The target is an ABM domain-containing protein from Gordonia, and the sequence shown may be one domain of it.

Target sequence: MNENEIVMIATFPNIPEENVAAFTAAVAESLDAVRTEKGNLQYDWFMDDDRSRCVVLERYRDAAAVVEHVGNVAEVLPRLAQLGGGVEIDVLGTLPADLHAALESRVRAIHGLVAGK

Starting binder, a 91-residue minibinder: SIEEKLPPEQKEILFQARLAIFSHMFKATDARNAGDEEELAKVEAAFAERFSKLLREMNDDALRVIKEWTLKHFGGPTGDGILKVYNSVVN

The predicted pose of the binder on its target:
């Protein structure tokens, strides 16, 4: 992982059974919305066996790529959060202070890079 | 693109303006979900002050970029509120 890269692990912790279809449709909308993001290096969606919980692995070239992404998903992300029991974000890497302040209520934890291959 | 050719200081102001918009969006959403009208009014006033300051530092190209970016990404009441502040400063 390059030192400017930012990894975000987004968790939607509770998807009621009645919301699964709508949540899945919104995931497809999100993938369409981010299709042009050159700085979005990884954007993978995972669900548990019951489809009651979703985790997203997101890797960005830098903070500007994160800003572009938040703009592109500004309308769909609240819908996903409503359908999926909120959204909690864990960050791996260095999140610039101003970006952290902008996302503060959504960021649960930050872990800085200390070693890599 | 117009944004890529902006002077470095204008790129920084534009970056901060987008962050102000994101901070506002999250704080306003939280206040609305809590039903806290006093907090919502406070959040809206803080955004208007911060965003107005940033807009006054922007050259014409940056003003065009932030307006077009807002229109692209915010179509509802959030976008209307952002553009209201924009128009109060620019025109």
């Amino acid at each position: 992982m390059n030192e400017n890269e930012i990894v975000m692990i987004a968790t939607f912790p509770n998807i009621p059974e009645e919301n699964v279809a709508a949540f899945t449709a919104a995931v497809a909308e999100s993938l369409d919305a981010v299709r042009t993001e050159k700085g979005n290096l990884q954007y993978d969606w995972f669900m548990d066996d019951d489809r009651s919980r979703c985790v997203v692995l997101e890797r960005y070239r830098d903070a500007a790529a994160v800003v572009e992404h938040v703009g592109n998903v500004a309308e769909v992300l609240p819908r996903l959060a409503q359908l999926g029991g909120g959204v909690e974000i864990d960050v791996l890497g260095t999140l610039p202070a101003d970006l952290h302040a902008a996302l503060e209520s959504r960021v649960r934890a930050i872990h800085g890079l200390v070693a890599g291959k | 693109s117009i944004e890529e050719k902006l002077p470095p200081e204008q790129k920084e102001i534009l970056f901060q303006a987008r962050l102000a918009i994101f901070s506002h969006m999250f704080k306003a959403t939280d206040a609305r979900n809590a039903g806290d009208e006093e907090e919502l009014a406070k959040v809206e006033a803080a955004f208007a002050e911060r965003f107005s300051k940033l807009l006054r530092e922007m050259n014409d190209d940056a003003l065009r970029v932030i307006k077009e970016w807002t229109l692209k990404h915010f179509g509802g009441p959030t976008g209307d509120g952002i553009l209201k502040v924009y128009n109060s400063v620019v025109n």

The site spans two mostly helical stretches of the target, Ala63 to Glu75 and Asp98 to Arg106, where small and nonpolar residues lie among a few charged ones. The binder meets them with its first helix, the end of its third helix and the following loop. All structures and binding effects here are inferred by computation, not observed in experiments. Each design is compared with the baseline, the best design up to that point.

## Design 1: Q16N+L19V

Q: Is Q16N+L19V predicted to be harmful or helpful to the complex?

A: Neither; it is roughly neutral and is not kept. In the binder's first helix, Gln16 hydrogen-bonds to target Asp98, which the shorter Asn16 hardly reaches. Val19 retains Leu19's contacts with target Asp98 and Leu99 but loses Ala102. Changes elsewhere may compensate: binder Arg50 forms a salt bridge with target Asp98, binder Glu12 no longer sits near that like charge, binder Phe15 meets target Pro96, and binder Phe26 gains a backbone hydrogen bond to target Arg106.

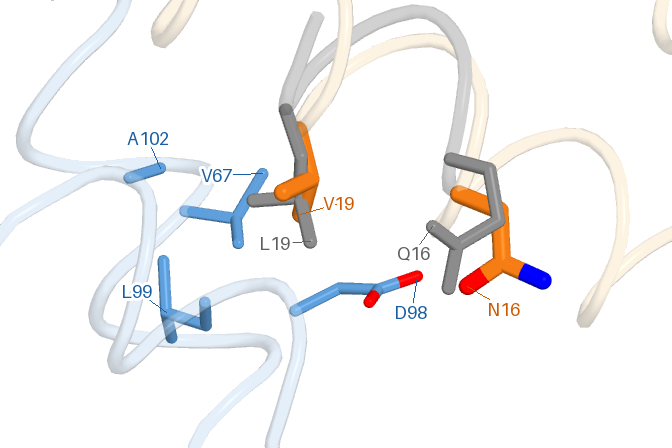
Q16N+L19V, with old side chains in gray, new ones in orange, and target Val67, Asp98, Leu99 and Ala102 in blue. Here and below, any dashes link polar atoms that lie close in one sampled model; the text follows the consensus of the predictions, so the two can differ.

## Design 2: H73S

Q: For H73S, in which direction does predicted binding move, if any?

A: Steeply downward, so the baseline stands. Binder His73, in the third helix, rests against target Gly71 and Asn72 and hydrogen-bonds to the Gly71 backbone. With serine, the binder cannot be placed reliably. Serine is probably too short to supply the ring's packing or reach that backbone.

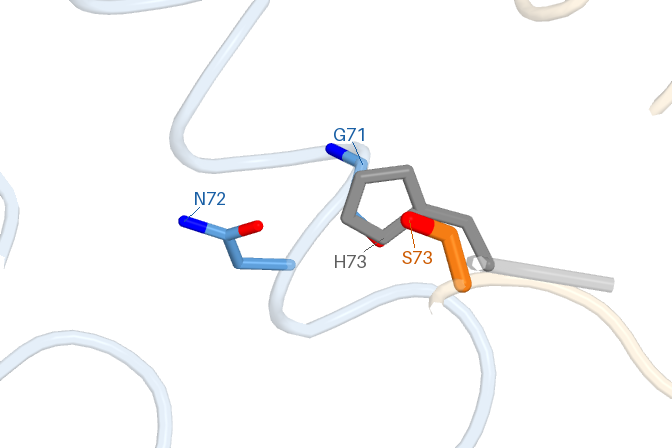
H73S beside target Gly71 and Asn72.

## Design 3: F22M+D30Y

Q: Is F22M+D30Y expected to give the target a stronger partner than the baseline?

A: No, a much weaker one, and it is dropped. In the first helix, binder Phe22 covers target Val67, Val70 and Gly71, while binder Asp30 forms a salt bridge with target Arg106. The variant's binding geometry is uncertain. Losing either the flat ring or the negative charge could be responsible.

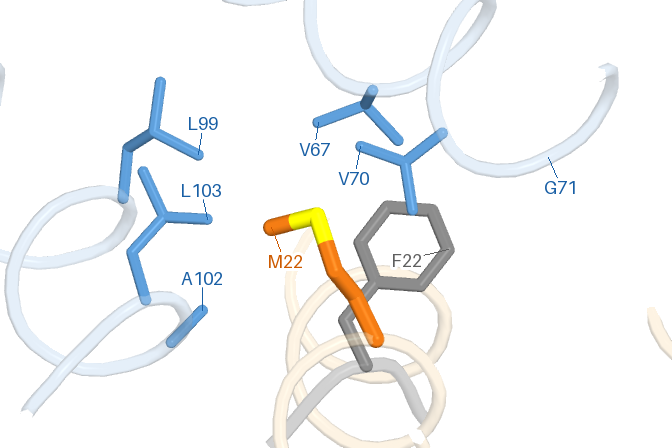
F22M with target Val67, Val70, Gly71 and Leu103.

## Design 4: F22Y+F74Y

Q: Is F22Y+F74Y a stronger or weaker predicted binder than the baseline?

A: Far weaker, so the pair is set aside. Each substitution adds a hydroxyl to a ring: binder Phe22 lies against target Val67, Val70 and Gly71, and binder Phe74, in the loop, against target Ala74. No dependable arrangement emerges for the variant. Burying a hydroxyl without a partner can be costly, but this design alone cannot assign that cost to either position.

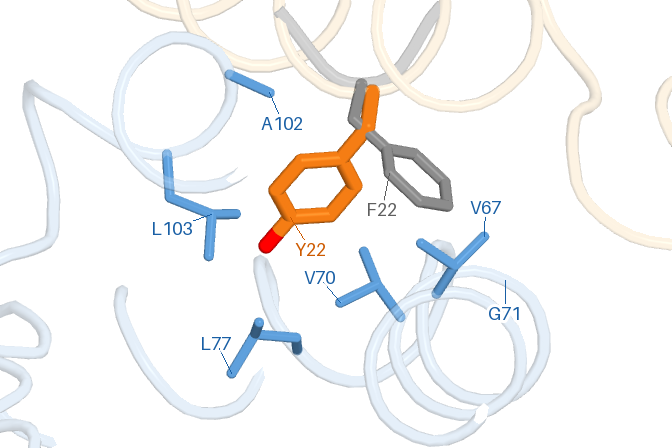
F22Y laid onto the earlier design's pose, with target Val67, Val70 and Gly71.

## Design 5: F22W

Q: Consider F22W. Does it raise, lower or preserve computed binding?

A: It lowers it, and the baseline is unchanged. The binder's Phe22 ring fits against target Val67, Val70 and Gly71, whereas the tryptophan variant has no clear placement. Glycine leaves a shallow hollow on a helix surface, and this one may suit a single ring better than two fused rings.

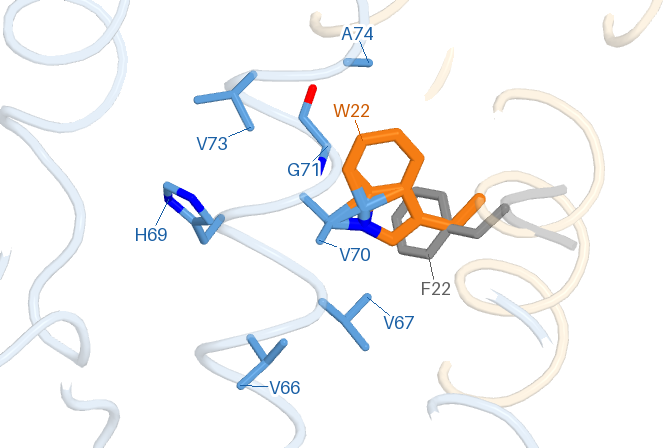
F22W near target Val67, Val70, Gly71 and Ala74.

## Design 6: L19Y

Q: If L19Y is introduced, what happens to predicted binding?

A: It decreases sharply, so leucine stays. Binder Leu19 nestles against target Asp98, Leu99 and Ala102, and with tyrosine the contacts cannot be established. A long, rigid ring with a polar tip plausibly overfills a space suited to a compact aliphatic side chain.

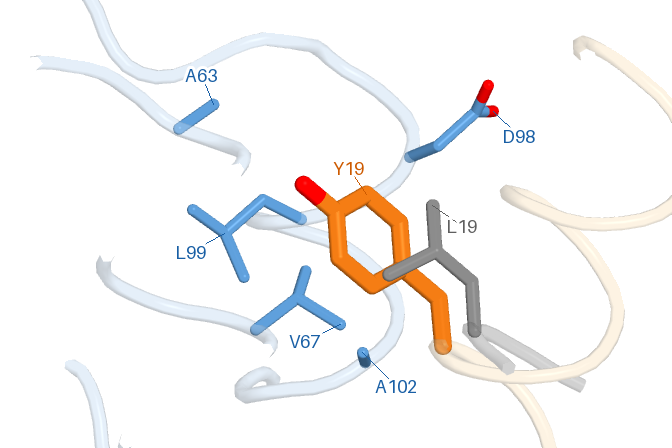
L19Y among target Val67, Asp98, Leu99 and Ala102.

## Design 7: F15V+F26I

Q: Is F15V+F26I harmful or helpful to the modelled complex?

A: Very harmful, and it is discarded. Three turns apart on the first helix, binder Phe15 touches target Ala63 and Val67, and binder Phe26 touches target Leu103 and Arg106. How the variant would sit is unclear. Both replacements are smaller and branch close to the backbone, which may cost packing at either position or both.

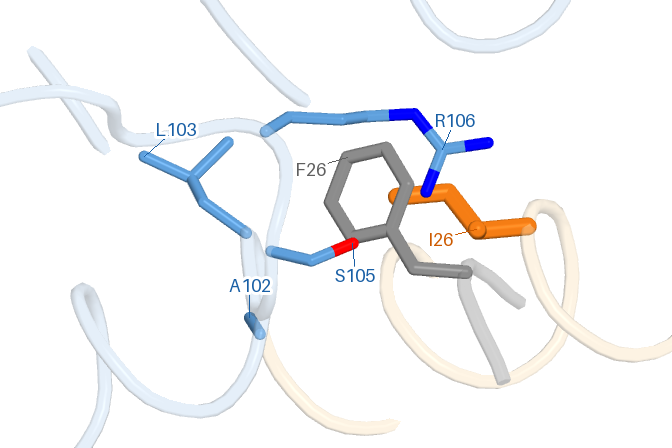
F26I beside target Ala102, Leu103, Ser105 and Arg106.

## Design 8: E12Q+F26Y

Q: Which way, if any, does computed binding shift for E12Q+F26Y?

A: Downward, so neither substitution is kept. E12Q removes a first-helix negative charge near target Asp98, which in principle eases repulsion. F26Y adds a hydroxyl to the ring contacting target Leu103 and Arg106. The hydroxyl may fit poorly, but the variant's structure is too uncertain to tell, and the two effects are not separated.

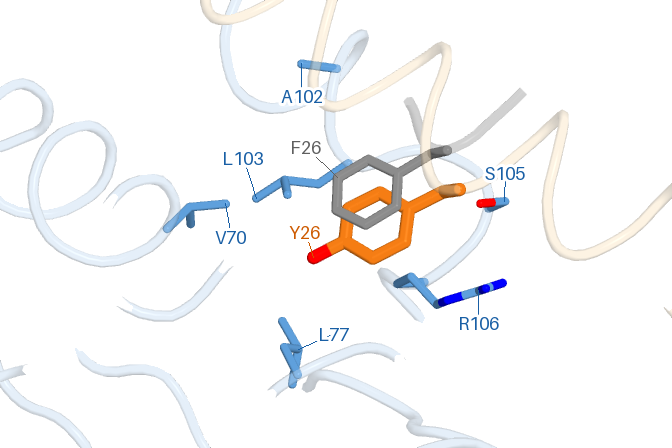
F26Y with target Val70, Leu77, Leu103 and Arg106.

## Design 9: R18W

Q: Does R18W offer the target a stronger predicted partner than the baseline?

A: No, a weaker one, and it is not adopted. Binder Arg18, in the first helix, leans on target Val67; the tryptophan variant finds no convincing position. Although valine is nonpolar, a slender, flexible chain may fit beside it more easily than a broad ring.

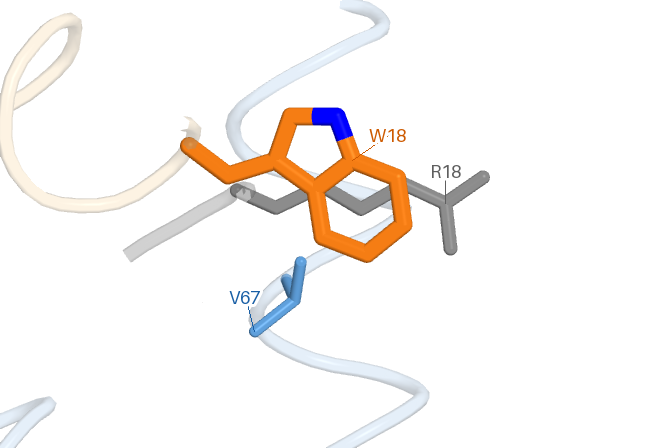
R18W next to target Val67.

## Design 10: L19A+F26M

Q: Is L19A+F26M expected to bind more strongly or more weakly than the baseline?

A: More weakly, so the baseline holds. Alanine removes most of the binder side chain that meets target Asp98, Leu99 and Ala102, and methionine replaces the ring against target Leu103 and Arg106. The new contacts are unresolved, though reduced packing at one or both spots is a reasonable inference.

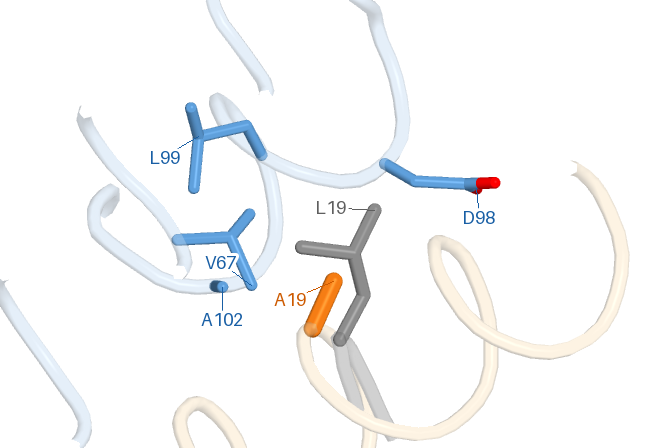
L19A with target Val67, Asp98, Leu99 and Ala102.

## Design 11: L19Y+S23F

Q: Consider L19Y+S23F. Is predicted binding raised, lowered or preserved?

A: Greatly lowered, and the pair is dropped. Binder Leu19 and Ser23, a helical turn apart, both touch target Ala102. Two large rings could crowd that surface, and no trustworthy complex is obtained. L19Y alone already produces a large loss, so little can be concluded about S23F.

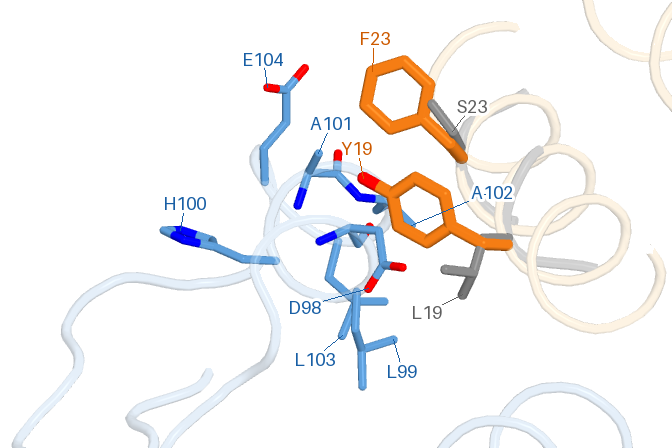
L19Y+S23F overlaid on the earlier design's pose, with target Asp98 through Glu104.

## Design 12: F22Y

Q: What happens to modelled binding when F22Y is introduced alone?

A: It increases, and this design becomes the baseline. Binder Tyr22 preserves the ring's packing against target Val67, Val70 and Gly71 and adds hydrogen bonds to the backbone of Val67 and Gly71. The hydroxyl thus finds polar partners, which likely explains the gain. It also points to F74Y, alone or through the combination, as the source of the loss in design 4.

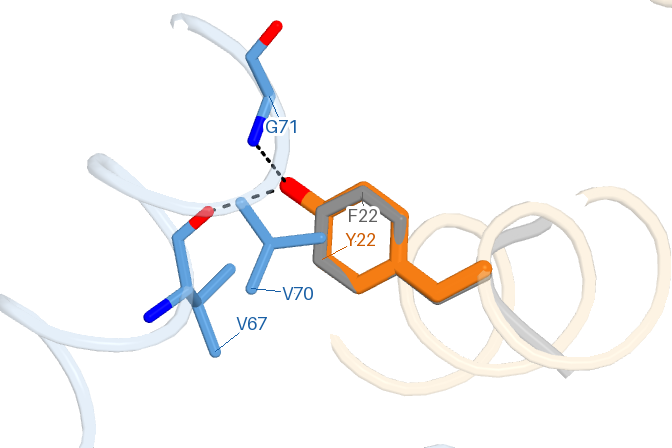
F22Y against target Val67, Val70 and Gly71.

## Design 13: R18K

Q: Is R18K computed to harm or help the complex?

A: Neither; it is about neutral, and the baseline keeps arginine. Binder Lys18 lies against target Val67 just as Arg18 does. Both offer a flexible hydrocarbon stem with a positive tip, so arginine's particular head group seems unnecessary.

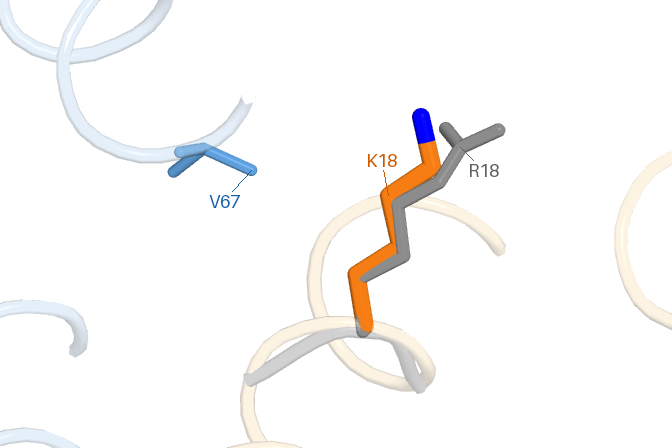
R18K beside target Val67.

## Design 14: F15Y

Q: For F15Y, what is the direction of any change in predicted binding?

A: Strongly upward, and F15Y joins F22Y in the baseline. Binder Phe15 contacts target Val67 in the preceding baseline, and Tyr15 does the same. No new hydrogen bond to the target appears, so the contacts do not explain this large gain.

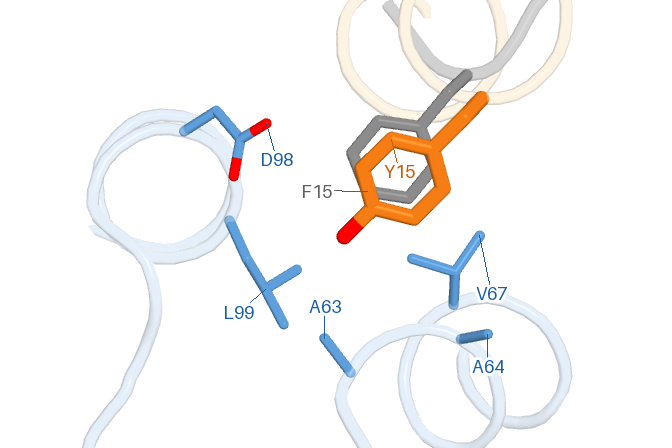
F15Y among target Ala63, Ala64, Val67, Asp98 and Leu99.

## Design 15: Y15Q+F26H

Q: Is Y15Q+F26H predicted to give the target a stronger partner than the baseline?

A: No, a far weaker one, which is discarded. Glutamine replaces the binder ring on target Val67, and a smaller, more polar histidine replaces the ring on target Leu103 and Arg106. The variant's placement is doubtful. Lost nonpolar surface is a likely cause, though each substitution's share is unknown.

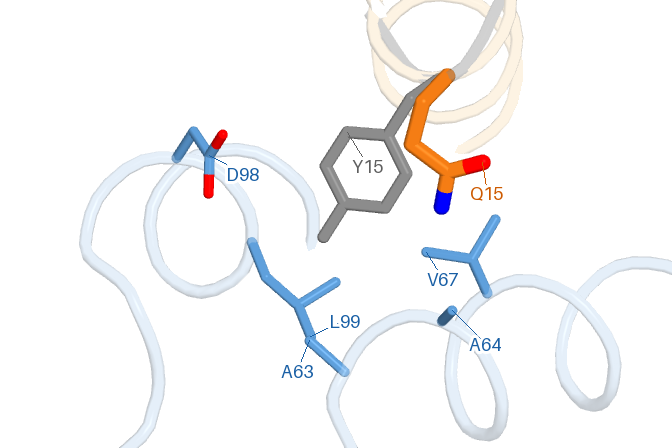
Y15Q superimposed on the earlier design's pose, with target Ala63, Val67 and Leu99.

## Design 16: I2R+H24Y

Q: Is I2R+H24Y a stronger or weaker modelled binder than the baseline?

A: Stronger, and both substitutions are carried forward. Binder position 2 lies in a loop and position 24 in the first helix, and neither makes lasting contact with the target before or after. Binder Ser23 also loses its contact with target Ala102. These contacts leave the gain unexplained, and neither substitution can be credited alone.

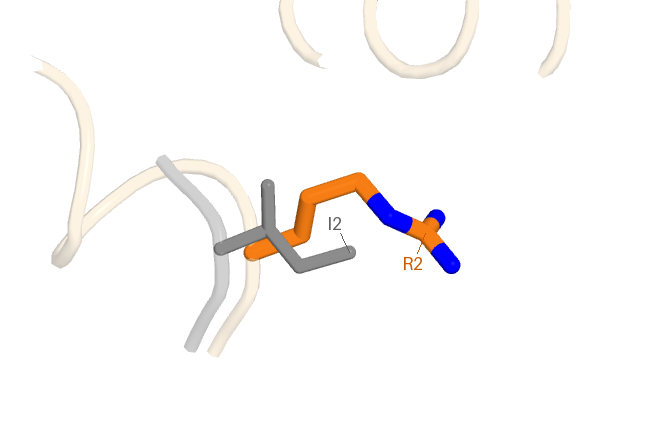
I2R, with no target residue near enough to be drawn.

## Design 17: Y15I

Q: Consider Y15I. Does it raise, lower or preserve expected binding?

A: It lowers it greatly, so tyrosine stays. Binder Tyr15 rests on target Val67, whereas Ile15 has no consistent contact with the target. Being nonpolar appears insufficient here; the reach and flat face of a ring probably matter.

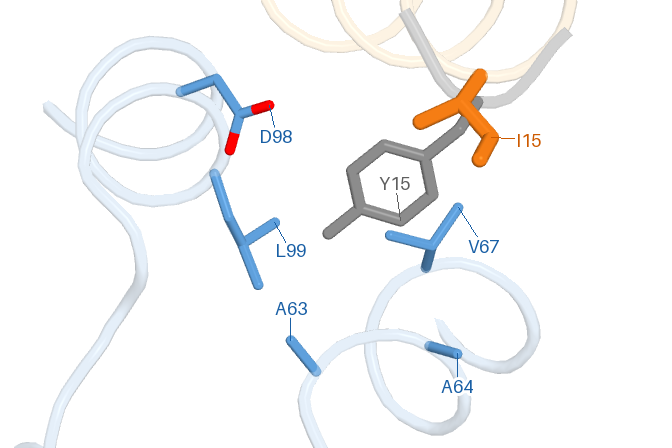
Y15I near target Ala63, Ala64, Val67, Asp98 and Leu99.

## Design 18: Y22K

Q: If Y22K is introduced, what happens to computed binding?

A: It decreases steeply, and the substitution is not kept. Binder Tyr22 covers target Val67, Val70 and Gly71 while hydrogen-bonding to that helix's backbone. With lysine, no reliable binding mode is found. Lysine can donate hydrogen bonds, but it lacks the ring and would probably bring a charge onto a largely nonpolar patch.

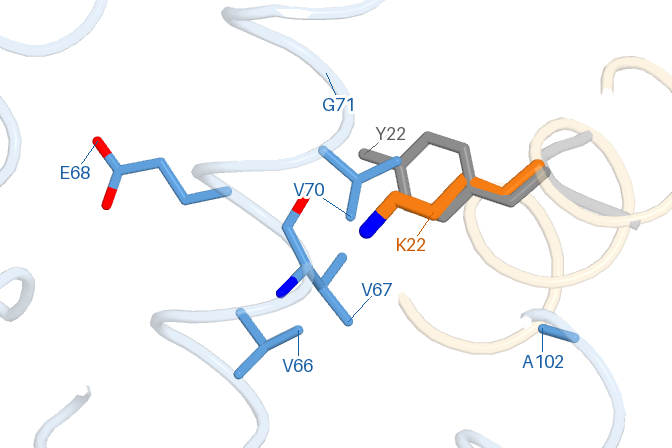
Y22K laid onto the earlier design's pose, with target Val67, Glu68, Val70 and Gly71.

## The overall best design

Design 16 is the best, carrying I2R+F15Y+F22Y+H24Y relative to the start. It is predicted to bind far better than the starting binder, and its interface is modelled with confidence.

Final sequence: SREEKLPPEQKEILYQARLAIYSYMFKATDARNAGDEEELAKVEAAFAERFSKLLREMNDDALRVIKEWTLKHFGGPTGDGILKVYNSVVN

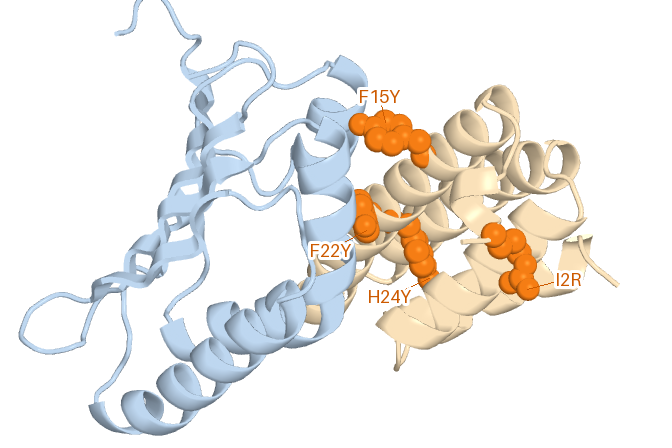
The whole final complex, with the target in pale blue, the binder in pale orange and side chains that differ from the start as orange spheres.

## What this target wants from a binder

The predictions favor a first helix that presents tyrosines at binder positions 15 and 22 to the surface around target Val67, with Tyr22 combining ring packing and hydrogen bonds to the target backbone. Binder position 19 suits a medium aliphatic side chain against target Asp98 and Leu99: leucine, or valine when accompanied by Q16N. Binder position 18 accepts arginine or lysine. Away from the interface, I2R+H24Y is favored as a pair.

The predictions also favor keeping binder His73 against target Gly71 and Asn72. The same goes for binder Phe26 on target Leu103 and Arg106, binder Asp30 paired with target Arg106, and binder Phe74 on target Ala74, although these three are changed only alongside other substitutions. In the final model, binder Gln16, Met25, Lys27 and Gly75 also engage target Asp98, Ala74, Glu104 and Glu75, respectively.

On the binder, the predictions argue against tryptophan at 18 or 22, tyrosine at 19, lysine at 22, serine at 73, loss of the ring at 15, and probably tyrosine at 74.